Q: The target is the DUF3418 domain-containing protein from uncultured Nocardioides sp.
Target sequence: TWLRHYPRYLAAVAQRRERLPREVNRDRQLMDQVSGLQEAYLHRLAALPEGRLPSQQLRRVGWLLEEYRVSLWAQQLGTSVPVSDTRIRKALDQAG
The binder is a 63-residue minibinder, and this is the starting design, the first parent.
Starting sequence: MSDEEVEELLDEFLSEAEGIFKKMASEVGKLSESEKRRLSEEILEILKRAQKILDAQLEELAQ

Modelled complex:
Amino acid sequence: TWLRHYPRYLAAVAQRRERLPREVNRDRQLMDQVSGLQEAYLHRLAALPEGRLPSQQLRRVGWLLEEYRVSLWAQQLGTSVPVSDTRIRKALDQAG
Amino acid sequence: MSDEEVEELLDEFLSEAEGIFKKMASEVGKLSESEKRRLSEEILEILKRAQKILDAQLEELAQ
């Protein structure tokens, strides 16, 4: 099931890459929406004991962040689940 | 980092991610669940690195 999601994530990178030089101010606005969430997620990964793999709940947050990027940079493709800053922060808080 | 270096790195990262995706799609029945998880985490990491390069390009262009 997860295999079908990767093309949309790749497309979000490609669309951002194409648009960024032409729409710098817009890209900054979108990046600002995701950067805090991304850093919080990375901080939780870095806090894991060495050698310990992230839980399924924590790994799901990584996927939700990619869905969020689709919603911001490639809205026309849609997302597999509802995503928002609030939903992602809640998922991150609930990951154990 | 020059514009050409950014484009080359992004091309390399996206090609690598697509290659991993194609491998998993073609071998889905042969891969264990742990191998699938490891490859999927590898793709997510590549995507994160590509996004960080774009974040840096944004900061350069915004100045």
Every structure and every outcome discussed here is computed, not measured, so all talk of binding is prediction. The first round combines three changes on the binder's helix 2: Ile43→Arg + Leu47→Trp + Asp55→Asn. Is this variant a stronger binder than the parent?

A: No, it is predicted to be far weaker, and the parent stays. In the parent, Ile43 packs against the target's Tyr6, Leu47 against its Tyr9, Leu10 and Glu66, and Asp55 forms a salt bridge with its Arg16. With all three changes, the model no longer places the binder with confidence, so there are no new contacts to read. Putting a charge and a much bulkier ring among greasy contacts is a plausible cause, but the changes come together and none can be blamed alone.

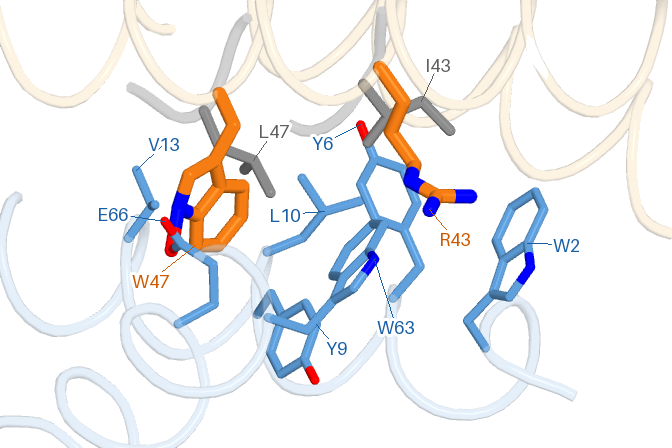
Close-up of Ile43→Arg and Leu47→Trp, with old side chains gray, new ones orange, and the target's Trp2, Tyr6, Tyr9, Leu10, Val13, Trp63 and Glu66 blue. These views use one predicted model apiece and draw its polar contacts as dashes; a bond that most other predictions lack is treated as absent in the text.

Q: Next is Glu41→Trp, also on helix 2. Does it gain or lose affinity for the target?

A: Neither; predicted affinity is about unchanged, and the parent stays. Glu41 makes a salt bridge with the target's Arg59. Trp41 gives that up and instead lies against the target's Leu45, Pro54 and Arg59. The wider aromatic surface probably makes up for the lost charge pairing.

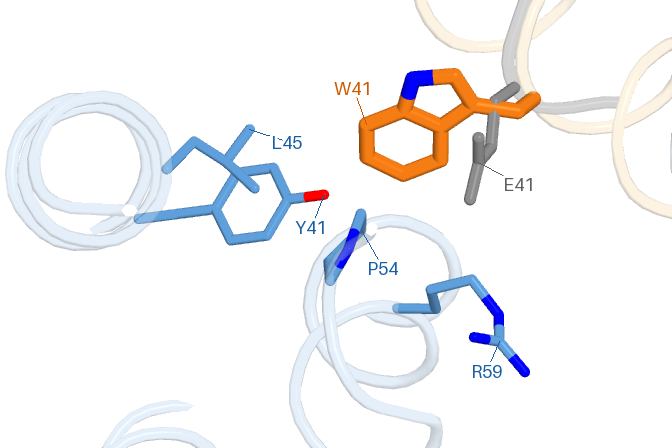
Close-up of Glu41→Trp beside the target's Tyr41, Leu45, Pro54 and Arg59.

Q: Ser40→Asp sits one residue earlier on the same helix. Is it worse at binding the target than the parent?

A: No, it is predicted to be roughly equivalent, and it isn't carried forward. Ser40 packs on the target's Trp2 and Trp63. Asp40 keeps Trp63, drops Trp2 and gains a hydrogen bond to the target's Tyr6, while the binder's Lys36 now touches the target's Thr1. The likely reading is an even trade of one small contact for another.

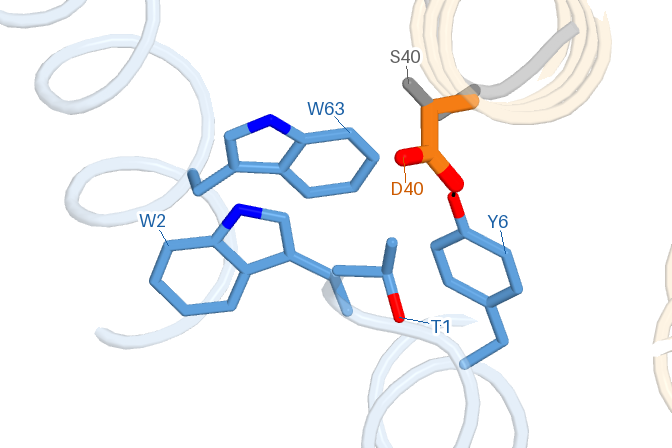
Close-up of Ser40→Asp with the target's Thr1, Trp2, Tyr6 and Trp63.

Q: What would you expect if the same residue became greasy instead, with Ser40→Leu?

A: Expect roughly unchanged binding, on the predictions; the parent stays. Leu40 still packs on the target's Trp63 but swaps Trp2 for Leu3. Elsewhere, the backbone of the binder's Ala17 picks up a hydrogen bond to the target's Tyr6. Leucine offers more greasy surface than serine, yet its set of contacts is no larger, which may be why nothing is gained.

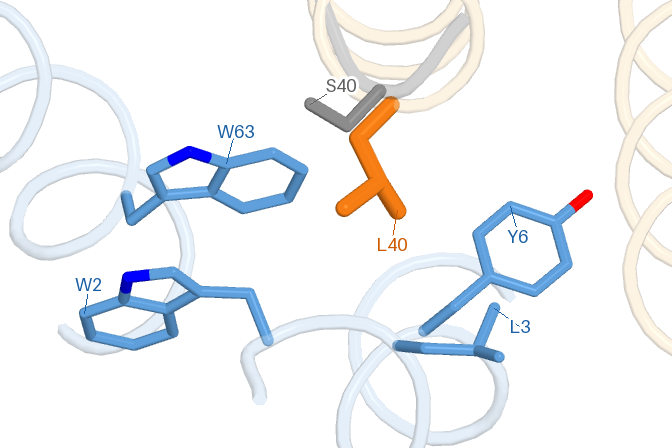
Close-up of Ser40→Leu with the target's Trp2, Leu3, Tyr6 and Trp63.

Q: Glu59→Thr lies toward the far end of helix 2. If it were made, would the binder lose grip on the target?

A: No, its grip is predicted to stay about the same, and the parent is kept. Glu59 forms a salt bridge with the target's Arg28; Thr59 has no lasting contact with the target at all. That suggests this charge pair contributes little, perhaps because it is exposed to water.

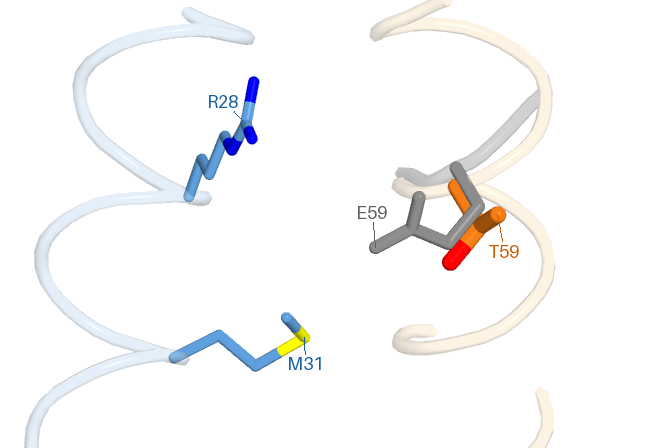
Close-up of Glu59→Thr near the target's Arg28 and Met31.

Q: Now helix 1, with Phe21→Ile. Is this variant a stronger binder than the parent?

A: Yes, it is predicted to be stronger, and it becomes the new parent. Phe21 packs on the target's Leu3, Tyr6 and Pro7. Ile21 keeps Tyr6 and Pro7 but exchanges Leu3 for Leu10. The salt bridge between the binder's Glu41 and the target's Arg59 is missing from this model, so the gain comes despite that loss. A smaller, branched greasy side chain may simply fit this patch better than a flat ring.

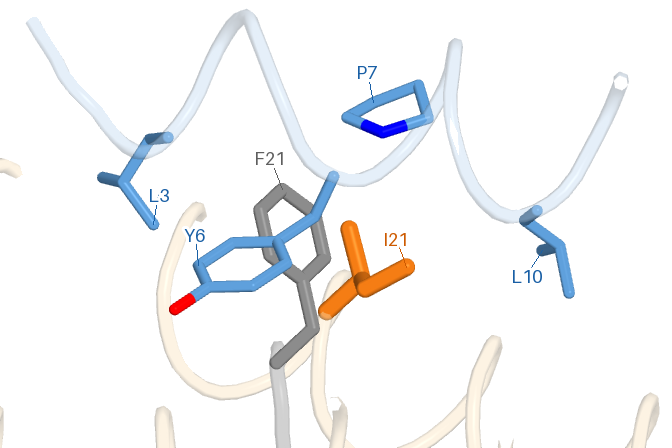
Close-up of Phe21→Ile with the target's Leu3, Tyr6, Pro7 and Leu10.

Q: With Ile21 in place, the next change is Leu58→Thr, near the end of helix 2. Does it gain or lose affinity?

A: It gains affinity, according to the predictions, and is carried forward alongside Ile21. Leu58 packs on the target's Leu20, Val24, Asp27, Arg28 and Met31. Thr58 touches fewer of these, keeping Asp27, Arg28 and Met31, but adds a hydrogen bond to Asp27. The binder's Gln57 now covers the target's Leu20, Val28 touches Leu3, and Glu59 trades its salt bridge with Arg28 for packing on Met31. The inference is that a side chain both polar and partly greasy suits a spot bordered by charged residues.

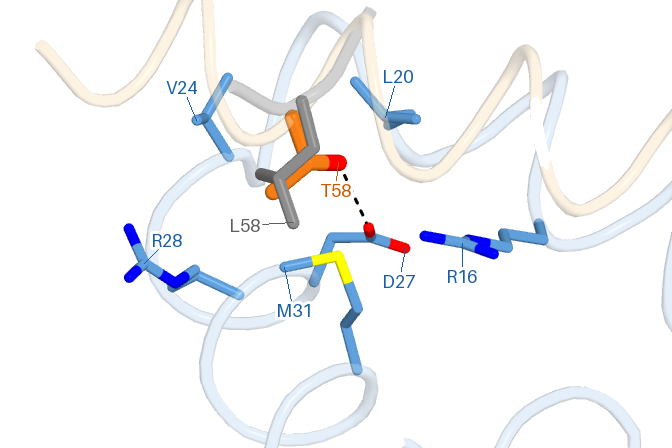
Close-up of Leu58→Thr with the target's Arg16, Leu20, Val24, Asp27, Arg28 and Met31.

Q: Lys48→Ile is in the middle of helix 2. Is it worse at binding the target than the new parent?

A: No, it is predicted to be about equivalent, so the parent stands. Lys48 has no steady contact with the target, whereas Ile48 packs on the target's Leu42. Around it, the binder's Leu44 gains Gly62 and Ala17 gains Leu10, but Leu14 loses Leu10 and Ala14, and Glu18 loses Leu10. The binder's Arg37 also ends up near the target's Arg59, two like charges. Gains and losses plausibly cancel.

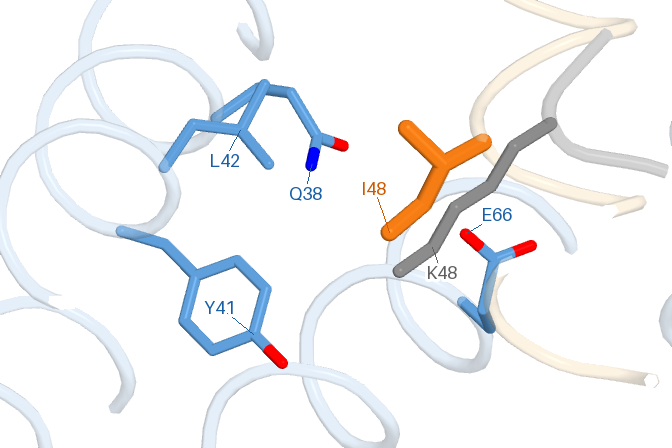
Close-up of Lys48→Ile with the target's Gln38, Tyr41, Leu42 and Glu66.

Q: Asp55→Asn now comes on its own. What would you expect if it were applied to the parent?

A: Expect roughly unchanged binding, the predictions say; the parent stays. Asp55 forms a salt bridge with the target's Arg16 and packs on Met31. Asn55 replaces the salt bridge with a hydrogen bond to Arg16 and still packs on Met31, while the binder's Gln51 loses its hydrogen bond to the target's Arg69. A neutral polar group seems to serve nearly as well as a charge here. That makes Asn55 a less likely culprit in the first round, though the parent has changed since.

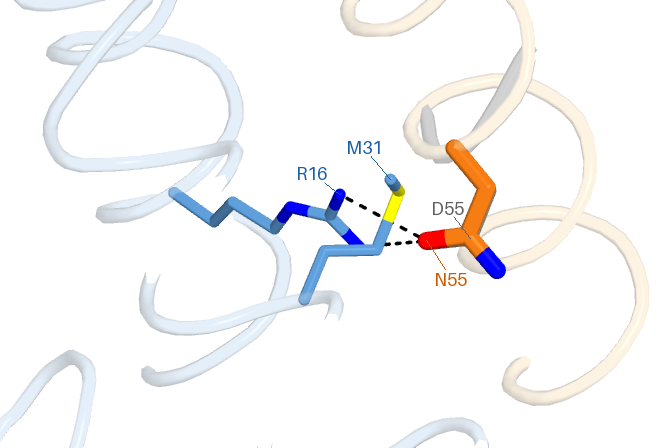
Close-up of Asp55→Asn with the target's Arg16 and Met31.

Q: If Glu59→Gln were made, would the binder lose its grip?

A: No, its predicted grip stays about the same, and the change isn't adopted. In this parent Glu59 only packs on the target's Met31, and Gln59 does likewise. The two side chains are close in size, so losing a charge that pairs with nothing on the target would be expected to matter little.

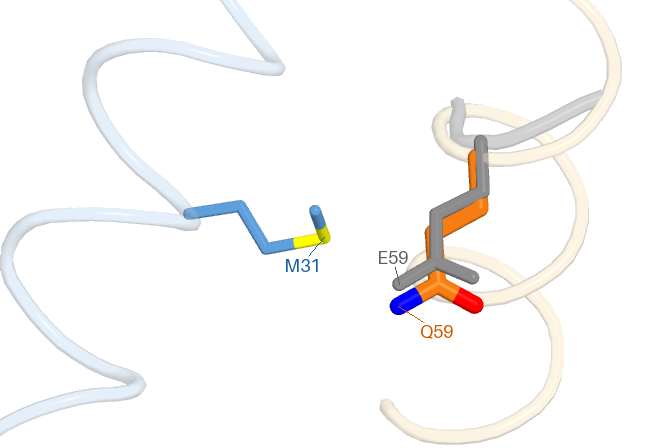
Close-up of Glu59→Gln with the target's Met31.

Q: The next round joins three changes: Leu10→Gln on helix 1, and Lys36→Glu + Leu54→Tyr on helix 2. Is the result a stronger binder than the parent?

A: No, it is predicted to be far weaker, and the parent stays. Gln10 still packs on the target's Arg17 and adds a hydrogen bond to it. Tyr54 keeps Leu54's contacts with the target's Arg16, Arg17 and Leu20 and adds Val13. Glu36, however, loses Lys36's packing on Trp2. The binder's Glu7 also loses its salt bridge and backbone hydrogen bond to Arg17, and Leu14 loses Val13. These losses look too modest to explain so large a drop, and the changes can't be separated.

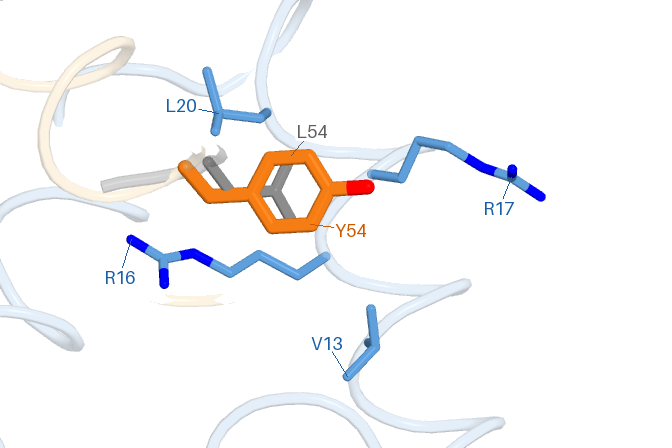
Close-up of Leu54→Tyr with the target's Val13, Arg16, Arg17 and Leu20.

Q: Leu14→Ala is a single change on helix 1. Does it gain or lose affinity?

A: It loses affinity, by prediction, and is dropped. Leu14 packs on the target's Leu10, Val13 and Ala14; Ala14 in the binder reaches none of them steadily. The binder's Ile21, Val28 and Ser40 each lose a contact too, with the target's Pro7, Leu3 and Tyr6 respectively. Since this change stands alone, the likely reason is clear: trimming the side chain removes greasy surface from a greasy patch.

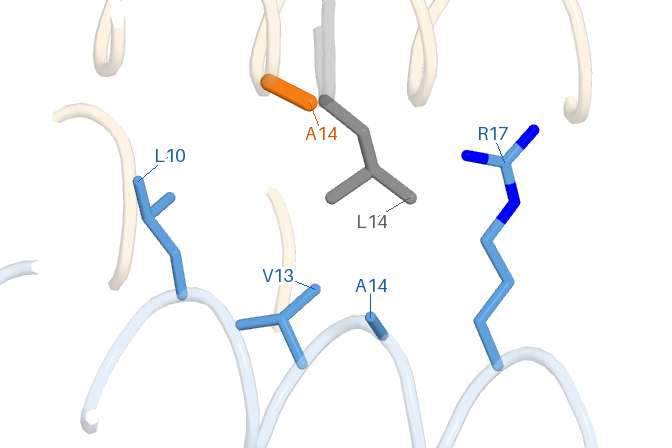
Close-up of Leu14→Ala with the target's Leu10, Val13, Ala14 and Arg17.

Q: Three helix 2 changes come together next: Ala50→Asp + Glu59→Asp + Ala62→Met. Is this variant worse than the parent?

A: Yes, it is predicted to be far worse, and the parent stays. The local contacts look fair: Asp50 packs on the target's Val13, Asp59 forms a salt bridge with Arg28, and Met62 packs on Val24. But the whole binder shifts in the model, and its Leu14 and Glu18 lose their hold on the target's Leu10. A charge placed against greasy Val13 may be part of the problem, though the round can't isolate it.

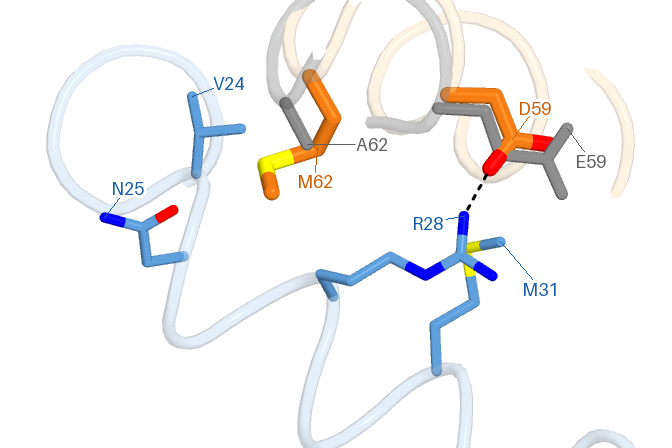
Close-up of Glu59→Asp and Ala62→Met with the target's Val24, Asn25, Arg28 and Met31.

Q: Back to position 55, with Asp55→Gln. What would you expect from it?

A: Expect roughly unchanged binding, as modelled, with no new parent. Gln55 still packs on the target's Met31 but loses the salt bridge with Arg16. Small contacts also go elsewhere: the binder's Met24 with Leu3, Gln51's hydrogen bond with Arg69, and Glu59 with Met31. The bond to Arg16 therefore seems dispensable, at least while the side chain stays polar.

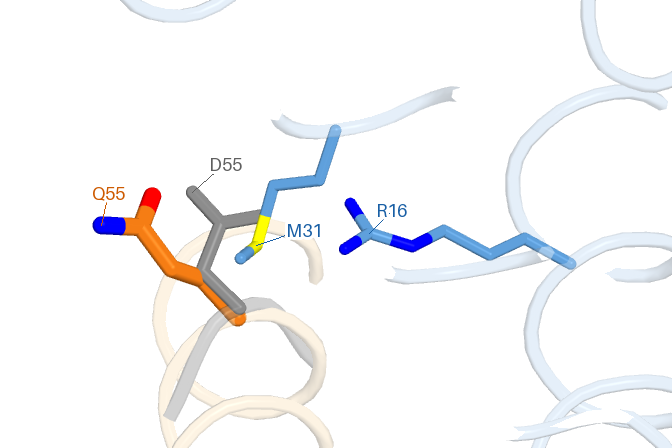
Close-up of Asp55→Gln with the target's Arg16 and Met31.

Q: If Ser40→Val were made, would the binder lose grip on the target?

A: No, its grip is predicted to hold about steady, and the parent is kept. In this parent Ser40 packs on the target's Tyr6 and hydrogen-bonds to it. Val40 keeps only the packing. Its extra greasy surface may offset the missing hydrogen bond.

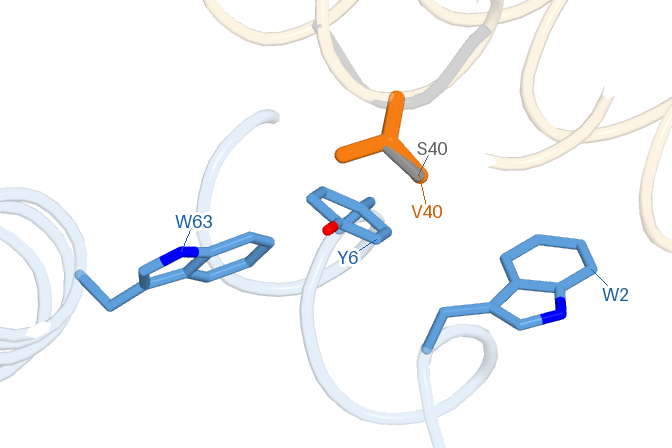
Close-up of Ser40→Val with the target's Trp2, Tyr6 and Trp63.

Q: Asp55→Leu puts a greasy side chain at position 55. Is it a stronger binder than the parent?

A: No, it is predicted to be weaker, and it goes no further. Leu55 packs on the target's Met31 but can't pair with Arg16. The hydrogen bond from the binder's Gln51 to Arg69 and Glu59's contact with Met31 disappear as well. Gln55 shows those same losses without a clear penalty, so the better inference is that a greasy group is poorly suited to a place beside a charged arginine.

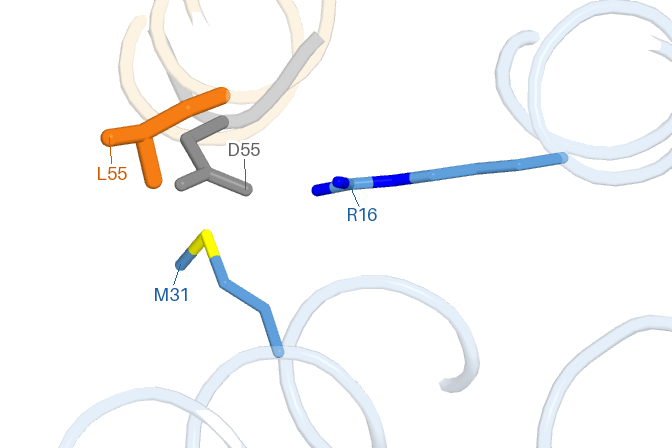
Close-up of Asp55→Leu with the target's Arg16 and Met31.

Q: Next come Leu10→Val on helix 1 and Lys48→Ile + Gln51→Asn on helix 2, all at once. Does the variant gain or lose affinity?

A: It gains affinity, on the predictions, and all three changes join the new parent. Val10 still packs on the target's Arg17. Ile48 covers Leu42, which Lys48 doesn't. Asn51 keeps the hydrogen bonds to Arg16 and Arg69 and the packing on Arg69, giving up only Val13. The binder's Glu7 loses its salt bridge and backbone hydrogen bond to Arg17, so neither seems essential. Lys48→Ile alone is about neutral, so the gain probably needs Val10, Asn51 or the combination; which one remains open.

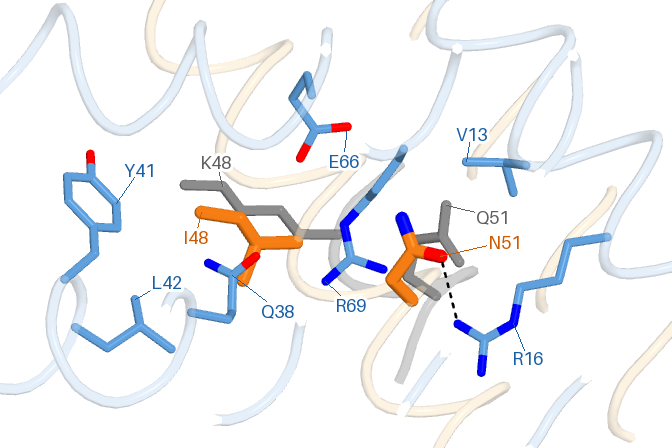
Close-up of Lys48→Ile and Gln51→Asn with the target's Val13, Arg16, Gln38, Tyr41, Leu42, Glu66 and Arg69.

Q: On that parent, Glu18→Met changes helix 1. Is it worse at binding the target?

A: No, it is predicted to be about equivalent, and the parent stays. Glu18 and Met18 both pack on the target's Leu10. Methionine is the greasier partner, but with the same single contact any benefit is apparently too small to show.

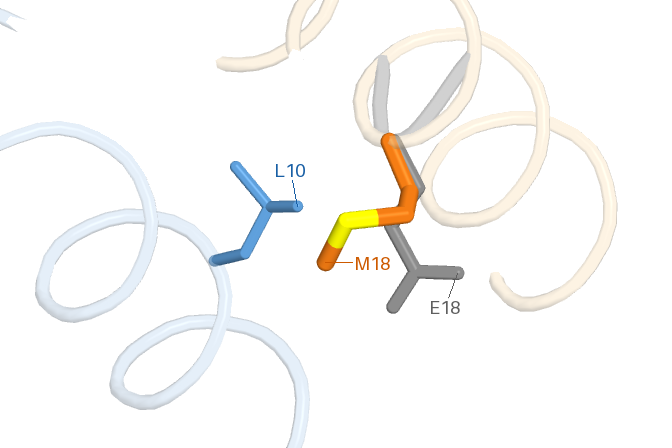
Close-up of Glu18→Met with the target's Leu10.

Q: Then Glu41→Asp + Leu47→Phe + Asn51→Leu, all on helix 2. What would you expect from the three together?

A: Expect weaker binding, by prediction; the parent stays. Asp41 keeps the salt bridge with the target's Arg59, and Phe47 keeps Tyr9, Leu10 and Glu66 while adding Trp63. Leu51 packs on Val13 and Arg69 but loses the hydrogen bonds to Arg16 and Arg69. Those lost bonds are the plainest deficit, though the shared round can't prove they are the cause.

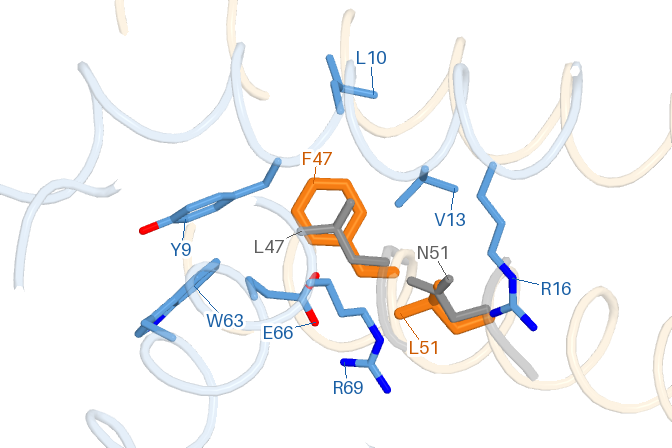
Close-up of Leu47→Phe and Asn51→Leu with the target's Tyr9, Leu10, Val13, Arg16, Trp63, Glu66 and Arg69.

Q: Which design is the overall best, and what does this target want from a binder?

A: The best is the parent from the Leu10→Val + Lys48→Ile + Gln51→Asn round, which also carries Phe21→Ile and Leu58→Thr. It is predicted to bind far more strongly than the start.
Final sequence: MSDEEVEELVDEFLSEAEGIIKKMASEVGKLSESEKRRLSEEILEILIRANKILDAQTEELAQ

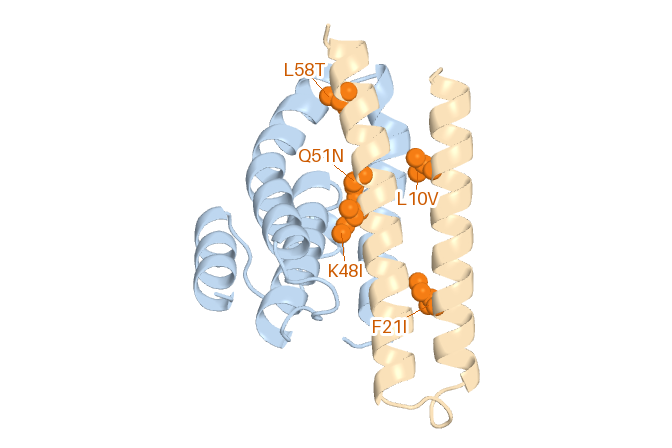
The whole final complex, with the target pale blue, the binder pale orange, and the side chains that differ from the start shown as orange spheres.

The predictions favor a greasy core flanked by polar groups. In the core, the binder's Leu14, Ile21, Ile43 and Leu47 meet the target's Tyr6, Tyr9, Leu10, Val13 and Trp63. Position 14 needs more than alanine, and position 21 prefers isoleucine to phenylalanine. Arginine at 43, or tryptophan or phenylalanine at 47, appears only in losing combinations, so caution there is sensible but unproven.

Around the target's arginines, polar side chains are favored. Position 55 accepts Asp, Asn or Gln but not Leu. Position 51 appears to suit Asn, which can bond to Arg16 and Arg69, better than Leu, though both were tried only in combinations. At 58, threonine beside the target's Asp27 is favored over leucine.

Other positions are forgiving: 40 tolerates every change tried, 18 accepts Met, 41 accepts Trp, and 59 accepts Thr or Gln, each in the parent where it was tried. Things to avoid are shrinking the core, placing a greasy side chain at 55, and trusting a new contact by itself, since several variants gain contacts and are still predicted to bind no better, or worse.